# A nanobody against the chaperone SecB

Our target is the protein export chaperone SecB, from Rhodobacterales: MQPDIQVAVSLDARKRPADHQYEVINKFKVTSKNKVNGDTLFLMELEYGGIFHVEGVADEQMHPFLLIECPRLLFPFIRRIISDVTRDGGFPPLNVDTVDFLALYRQELARRAAETQPAQVS

Our starting binder is this nanobody: EVQLVESGGGQVETGGSLRLSCQASGSILSISEMAWFRQRPGKEREFVATIDYLLDKTTYGSSVKGRFTISRDNAKSTVYLQMNSLKPEDTAVYYCYARSFFSSSWGQGTQVTVSS

Predicted starting complex, target first:
């Protein structure tokens, strides 16, 4: 039986007290469900963070750097962890497809703009 | 999930001052920006002030620049809005807003009324 796999990704970035240090956290939620009856086969939540020293990045490029480039650098480690943990849990090893972090960033910018700008009321 | 509780609203005379507070709780380490918005009677919600925690940068709406100051106290997980030289047109419900990149929270709002 082929399960239905849903992968949700979110990202955070925060400045640390030390100069030029930032923490970037990738959050993955993986849900596997039976396609026939919708029962959850497993649920995995993974938070994987890295501390980055960042200098020489202009202010207007800092958010894209922390929320696109840094997550992209962390992803290979996340991919390995998910594969190993699913296999160790007695499931076929799950190899998560490459995440388009640029698309995630652009999508969330659009959502933020809609949230903070009043919508036209019908 | 972040919960926001505003306080410090009330009634004040024209030219007076008020200090609004917004205390954050829950997943506060994920917050990258805190802001104040307001909704005047019959108007759409408008931007007042923001503080970007990644850049340590404050930005103000043009109608409040020079009169309002946003600040933070990280030890108390609190953001303040010092409102000076208040005018009747500052009468509004003031909302605290917090976000990480992929999530956001609004407070319930606090009423500020500036009388003539």
């Amino acid at each position: 039986m082929q399960p239905d796999i849903q992968v949700a990704v979110s990202l955070d970035a925060r400045k640390r007290p030390a100069d030029h240090q930032y923490e970037v956290i990738n959050k993955f939620k993986v849900t596997s469900k039976n396609k026939v009856n919708g029962d959850t086969l497993f649920l995995m939540e993974l938070e994987y963070g890295g501390i980055f020293h960042v200098e020489g990045v202009a202010d207007e490029q800092m958010h894209p750097f922390l929320l696109i480039e840094c997550p992209r650098l962390l992803f290979p480690f996340i991919r390995r962890i998910i594969s190993d943990v699913t296999r160790d849990g007695g499931f076929p090893p799950l190899n998560v497809d490459t995440v388009d972090f640029l698309a995630l960033y652009r999508q969330e910018l659009a959502r933020r703009a809609a949230e903070t700008q009043p919508a036209q009321v019908s | 999930e972040v919960q926001l509780v505003e306080s410090g609203g009330g009634q004040v005379e024209t030219g007076g001052s008020l200090r609004l507070s917004c205390q954050a709780s829950g997943s506060i380490l994920s917050i990258s920006e805190m802001a104040w918005f307001r909704q005047r009677p019959g108007k759409e919600r408008e931007f007042v002030a923001t503080i970007d925690y990644l850049l340590d940068k404050t930005t103000y709406g043009s109608s409040v620049k020079g009169r309002f100051t946003i600040s933070r106290d990280n030890a108390k997980s609190t953001v303040y809005l010092q409102m000076n030289s208040l005018k009747p047109e500052d009468t509004a419900v003031y909302y605290c807003y917090a976000r990480s990149f992929f999530s956001s929270s609004w407070g319930q709002g606090t009423q500020v009324t500036v009388s003539s």

The site combines target strands carrying Ser10 through Lys15 with helical surfaces around His63 and from Leu104 to Glu115. Numbering is sequential along each chain, without an antibody scheme. Every structure and change in binding here is computed, and none has been measured.

Each mutant is built on and compared with the template, our best design so far. Mutations are always in the binder.

## The loops and the target's strands

We begin with Leu29→Asp + Ser100→Gly + Ser104→Asp, and the predicted effect is negative. In the template, these positions touch the target's Arg14, Arg112 and Glu115, respectively. The mutant cannot be placed reliably, but Asp104 may repel Glu115 where serine made a hydrogen bond.

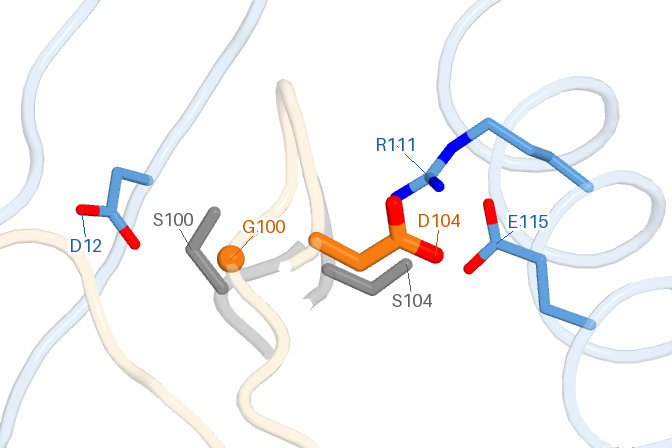
Ser100→Gly and Ser104→Asp with target Asp12, Arg111 and Glu115; close-ups show old side chains gray, new ones orange and target residues blue. Dashes in these pictures mark polar contacts in a single prediction; some don't hold up in repeat predictions, and the text doesn't count them.

Leu29→Ile + Asp56→Asn + Phe102→Ala is far inferior by the score. Asparagine cannot keep the salt bridge to target Lys15, and alanine removes the ring lying against target Ser10 and Leu11. Either could matter, though the mutant's position is uncertain.

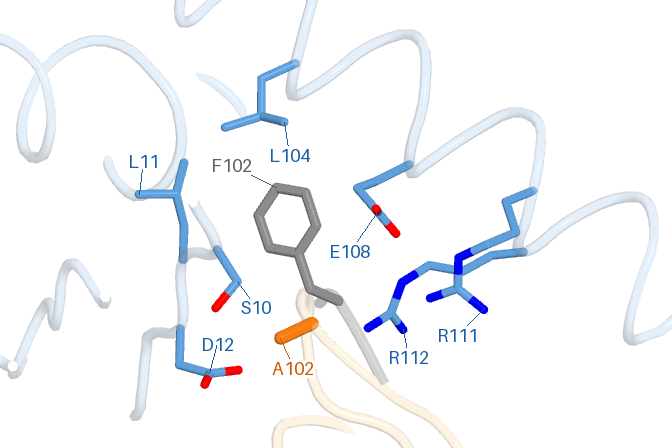
Phe102→Ala with target Ser10, Leu11 and Glu108.

For Leu55→Tyr + Phe102→Tyr + Ser104→Arg, the predicted effect is strongly negative. Binder Leu55 rests against target Asp59 and Met62. All three replacements are larger, so crowding is plausible, but no dependable complex emerges to confirm it.

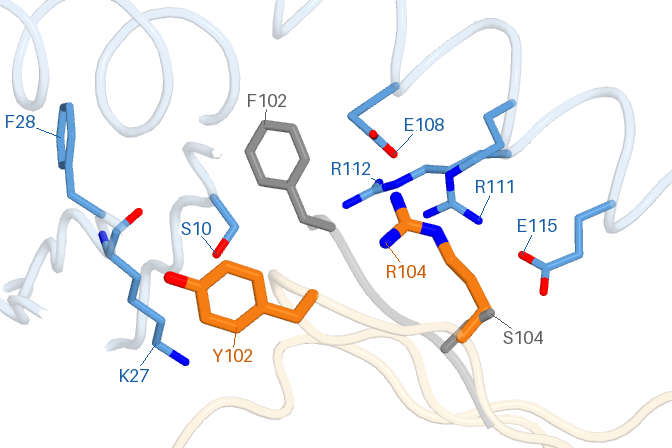
Phe102→Tyr and Ser104→Arg, overlaid on the template's pose, with target Ser10, Arg111 and Glu115.

Leu29→Glu is far superior by the score and becomes the template. Leucine leaned against target Arg14; the glutamate residue makes a backbone hydrogen bond to it. Binder Phe102 and Ser104 gain hydrogen bonds to target Glu108 and Arg111, while binder Asp56 loses its salt bridge. An acid probably suits the neighborhood of Arg14, although the gain may also reflect the whole interface resettling.

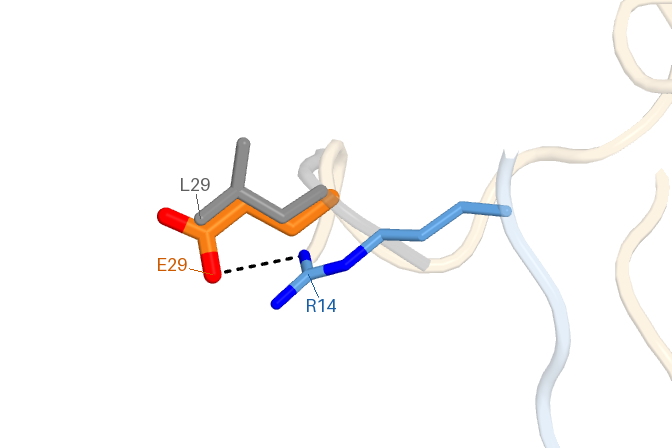
Leu29→Glu with target Arg14.

## CDR1, CDR2 and the surface around target His63

With Glu29→Thr + Asp52→Gly + Tyr53→Ile, the predicted effect is strongly negative. The acid beside target Arg14 goes, as does the side chain that hydrogen-bonds to target His63. The binding mode is unresolved, so we cannot apportion the loss.

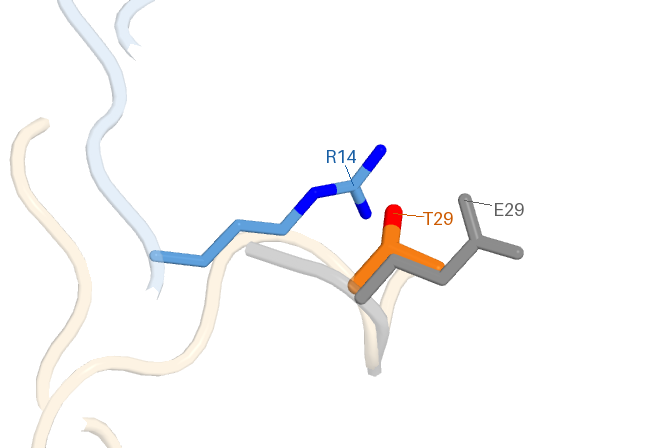
Glu29→Thr, overlaid on the template's pose, with target Arg14.

Ser30→Asn + Leu54→Glu + Tyr97→His comes out far inferior by the score, again without a trustworthy placement. Binder Leu54 nestles among target Ala13, Arg14, His63 and Leu66, where burying a charge could be costly. The tyrosine that hydrogen-bonds to target Glu115 is also replaced.

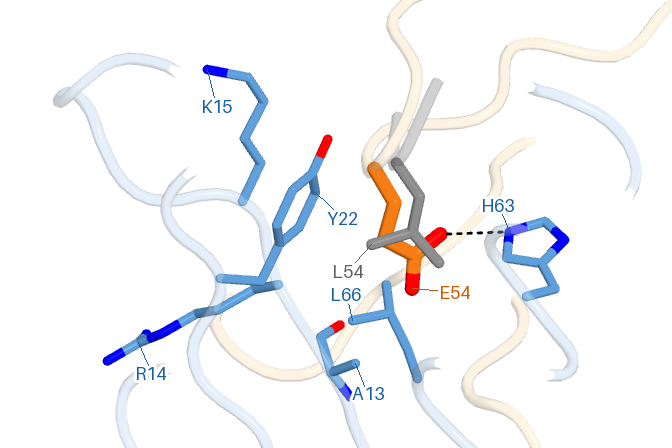
Leu54→Glu with target Ala13, Arg14, His63 and Leu66.

Ser32→Tyr + Tyr53→Lys + Ser103→Val has a negative predicted effect. Binder position 32 goes from grazing target Ala13 and Arg112 to resting on His63, while the other two stay peripheral. Salt bridges form elsewhere, yet binder Phe102 loses its packing against target Glu108. Extra ion pairs evidently do not guarantee a gain.

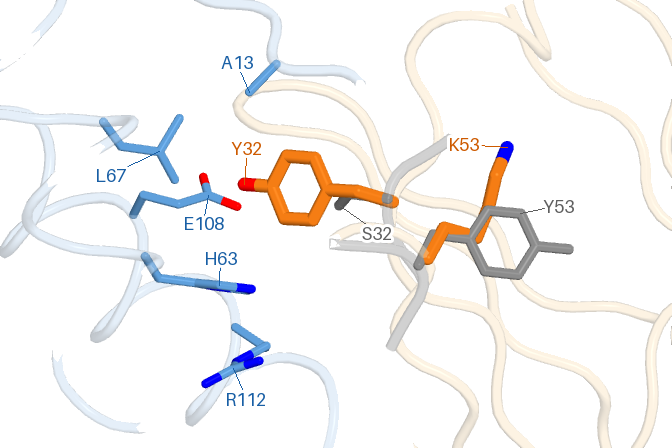
Ser32→Tyr and Tyr53→Lys with target Ala13, His63 and Arg112.

The predicted effect of Ser30→Tyr + Asp52→Asn + Leu54→Glu is strongly negative, and the complex is poorly defined. Glutamate again replaces the leucine beside target Leu66, but the altered partner for target His63 and the added bulk near Asp12 could also contribute.

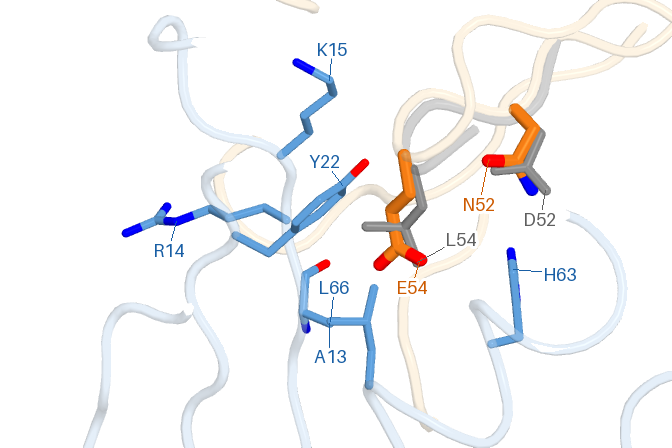
Leu54→Glu and Asp52→Asn, overlaid on the template's pose, with target Arg14, His63 and Leu66.

## The contacts at target Glu108, His63 and Lys15

Phe102→Trp alone is inferior by the score. Phenylalanine contacts target Ser10, Leu104 and Glu108, and tryptophan adds Leu11. However, the backbone hydrogen bond to Glu108 disappears, along with binder Ser104's bond to target Arg111. In this setting, the larger ring may nudge the loop out of position.

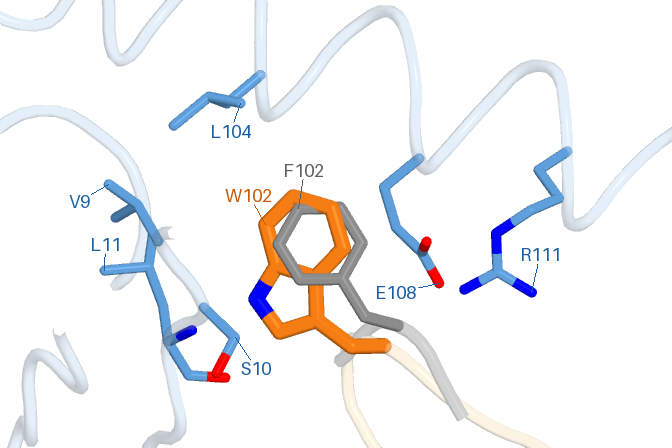
Phe102→Trp with target Ser10, Leu11, Leu104 and Glu108.

Asp52→Ile + Leu54→Arg + Phe102→His gives a strongly negative predicted effect and no credible arrangement. Isoleucine cannot supply the hydrogen bond to target His63, arginine brings positive charge toward target Arg14, and histidine offers a smaller, more polar ring. Any might be responsible.

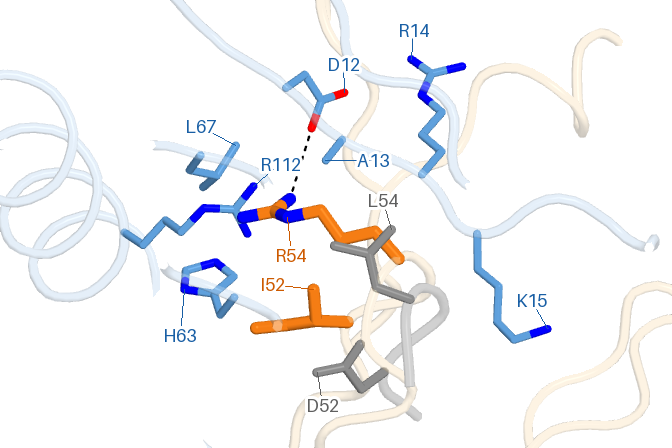
Leu54→Arg and Asp52→Ile with target Arg14, Lys15 and His63.

For Tyr53→Asn, the predicted effect is negative. Both side chains only brush target Lys15, so the contacts do not explain the result.

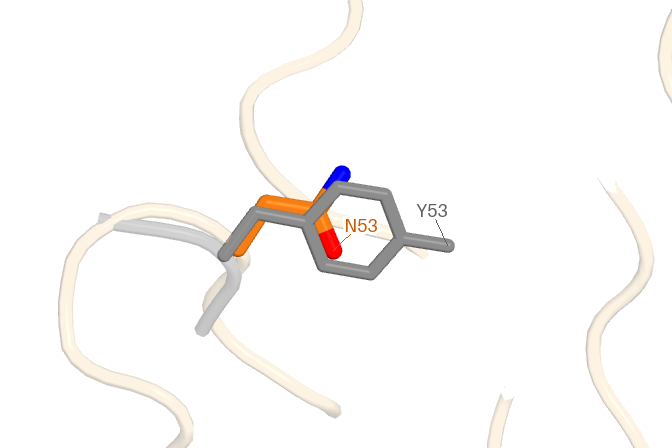
Tyr53→Asn, with no target residue close enough to draw.

Glu29→Pro + Tyr53→Phe + Ser100→Thr is inferior by the score. Proline lacks the backbone bond to target Arg14 and merely skims Asp12 and Lys27. Binder Thr100 and Ser30 gain hydrogen bonds to target Arg112 and Asp12, but binder Phe102 loses its hold on target Glu108. The losses appear to outweigh the gains.

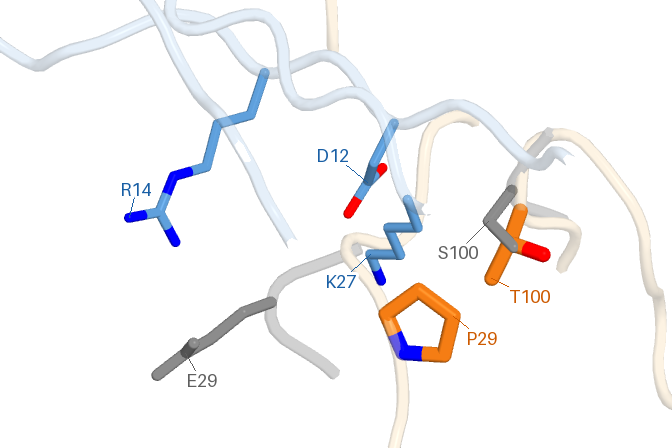
Ser100→Thr and Glu29→Pro with target Asp12, Arg14 and Lys27.

## The helix carrying target Arg111 and Arg112

Ile28→Thr + Ser32→Asp + Phe102→Trp has a positive predicted effect, and all three mutations carry forward. Binder position 28 makes no lasting contact either way. Asp32 turns a glancing contact with target Arg112 into a salt bridge. Trp102 keeps the backbone bond to target Glu108, reaches Gln107 and hydrogen-bonds to the backbone of Val9. Binder Asp56 also regains its salt bridge to target Lys15.

Recall that tryptophan alone scored lower. Its companions may help it settle, or simply outweigh its cost.

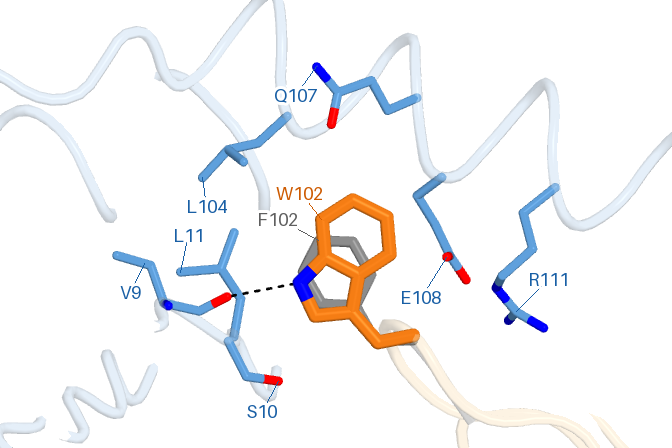
Phe102→Trp with target Val9, Ser10, Leu104, Gln107 and Glu108.

With Glu33→Ser + Arg99→Phe + Ser100→Lys, the predicted effect is strongly negative. Phe99 removes a like charge beside target Arg112 and reaches Thr116. Lys100 keeps the backbone bond to target Arg111 but brings a new positive charge to that region. Binder Glu29 loses its bond to target Arg14, and binder Phe101 slips off target Ser10 and Leu11.

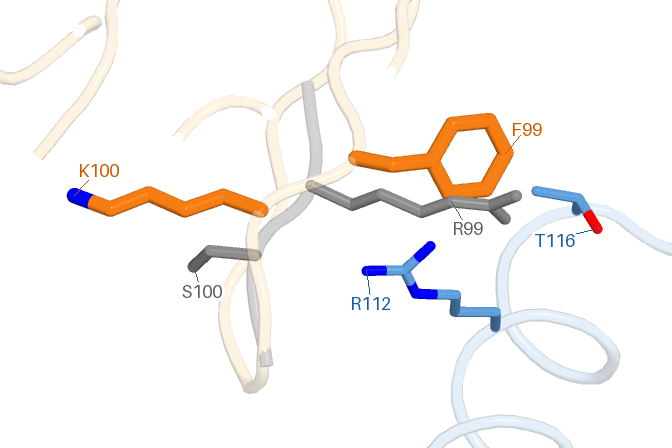
Arg99→Phe and Ser100→Lys with target Arg112 and Thr116.

Glu33→Ser + Tyr97→Ile + Arg99→Phe is superior by the score and gives us a new template. Phe99 again lies against target Arg112 and Thr116, plausibly relieving repulsion. Ser33 just reaches Arg112, while Ile97 touches Thr116 more lightly than tyrosine did. Two mutations are shared with the previous mutant, which casts suspicion on Lys100, though Ile97 may also account for the difference.

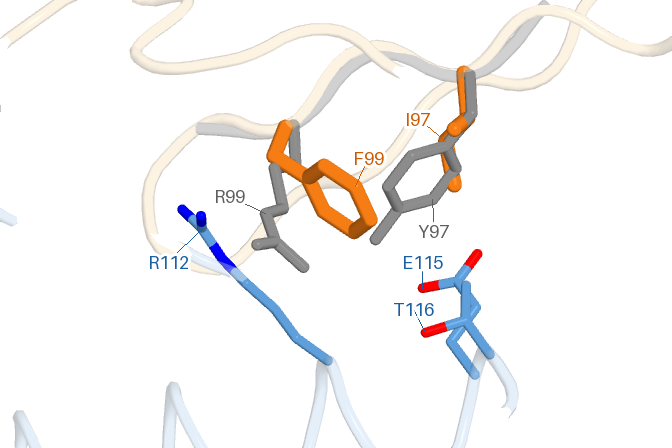
Arg99→Phe and Tyr97→Ile with target Arg112, Glu115 and Thr116.

The three reversions Glu29→Leu + Phe99→Arg + Trp102→Phe together have a negative predicted effect. The hydrogen bonds to target Arg14 and Val9 vanish. Arg99 forms a salt bridge with target Glu115, but binder Trp106 loses its contacts there, perhaps offsetting the gain.

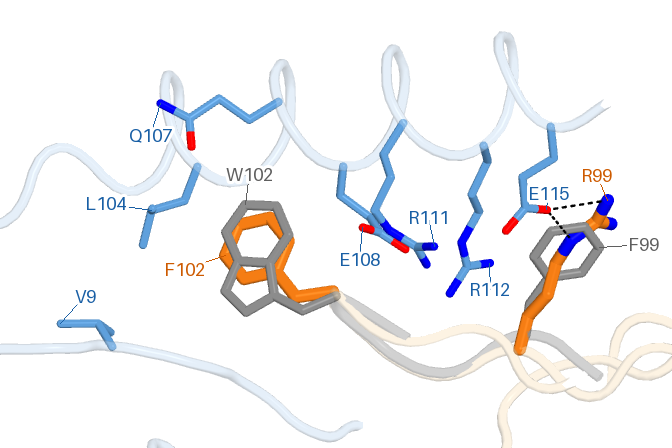
Trp102→Phe and Phe99→Arg with target Val9, Glu108, Arg112 and Glu115.

## Both sides of the site

Leu55→Phe + Ser100→Leu + Phe101→Tyr is far inferior by the score. Tyr101 adds a hydrogen bond to the backbone of target Leu104, and Leu100 keeps serine's backbone bonds. But position 55 loses target Asp59, and binder Asp52 and Asp56 let go of target His63 and Lys15. The added bulk may pry CDR2 loose.

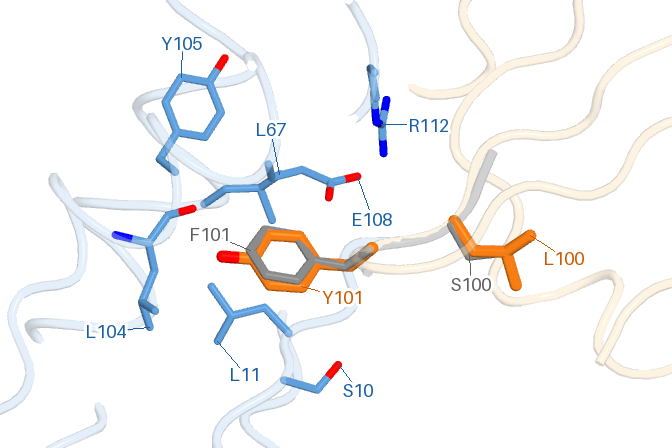
Phe101→Tyr and Ser100→Leu with target Leu11, Leu104 and Glu108.

Glu29→Pro + Asp52→Trp + Ser104→Leu has a strongly negative predicted effect. Hydrophobic residues replace three that hydrogen-bond to target Arg14, His63 and Arg111. Losing those bonds is a reasonable explanation, though the mutant's placement is too uncertain to tell.

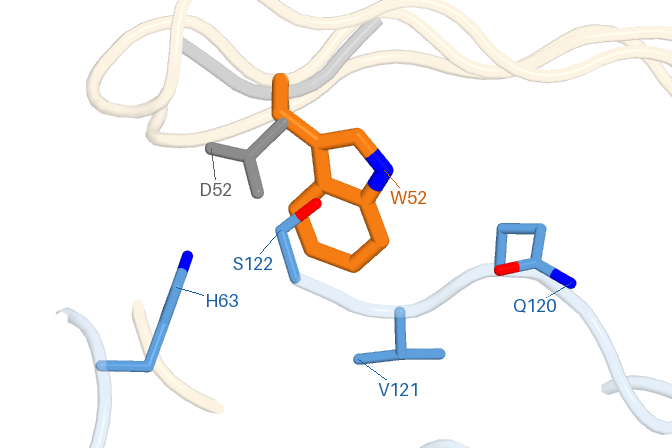
Asp52→Trp, overlaid on the template's pose, with target His63.

Glu29→Trp + Tyr53→Asp + Phe101→Arg is far inferior by the score. Trp29 only grazes target Arg14, and Arg101 keeps target Leu11 and gains Asp12 but abandons Leu104 and Glu108. Binder Trp102 and Trp106 lose their bonds to target Val9 and Glu115. Arginine probably fits poorly between the target's leucines, although it is not tested alone.

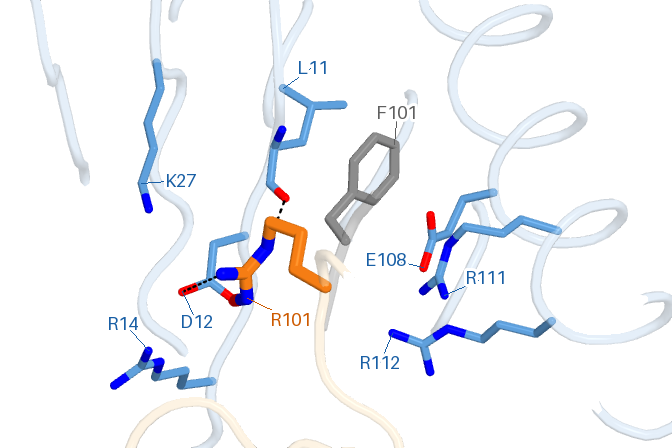
Phe101→Arg with target Leu11, Asp12 and Glu108.

## What this target wants

The best design overall carries Ile28→Thr + Leu29→Glu + Ser32→Asp + Glu33→Ser + Tyr97→Ile + Arg99→Phe + Phe102→Trp. It is far superior to the start by the score, with a confidently modelled interface: EVQLVESGGGQVETGGSLRLSCQASGSTESIDSMAWFRQRPGKEREFVATIDYLLDKTTYGSSVKGRFTISRDNAKSTVYLQMNSLKPEDTAVYYCIAFSFWSSSWGQGTQVTVSS

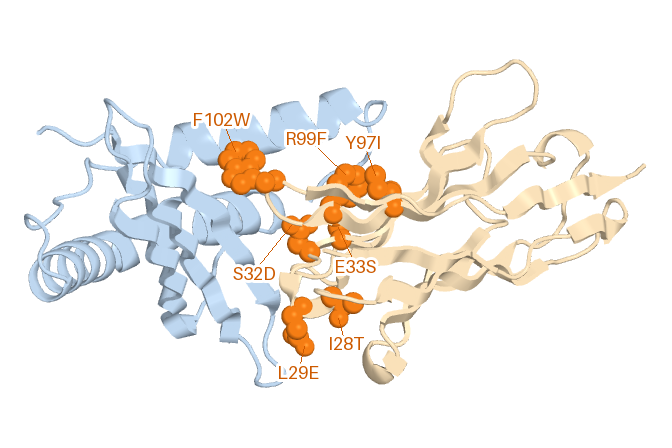
The final complex, with the target pale blue, the binder pale orange and side chains that differ from the start as orange spheres.

The predictions favor a binder that meets the target's basic residues with acids: Glu29 by Arg14, Asp32 by Arg112 and Asp56 by Lys15. Only Glu29 is supported by a single mutation, and aspartate there scored lower in combination. In the binder's CDR2, they favor Asp52 bonded to target His63, leucines at 54 and 55, and tyrosine over asparagine at 53.

In CDR3, they favor aromatic rings: binder Phe99 against target Arg112, Phe101 between target Leu11 and Leu104, and, given suitable companions, Trp102 bridging target Val9 and Glu108. Small serines at binder positions 100 and 104 maintain hydrogen bonds to target Arg111, while framework Trp106 holds target Glu115.

The predictions disfavor charge at binder position 54, bulk at 55, 100 or 104, and replacing Asp52. These warnings come from combined mutations, so they remain tentative. Above all, they discourage gaining a new contact at the expense of hydrogen bonds elsewhere in the interface.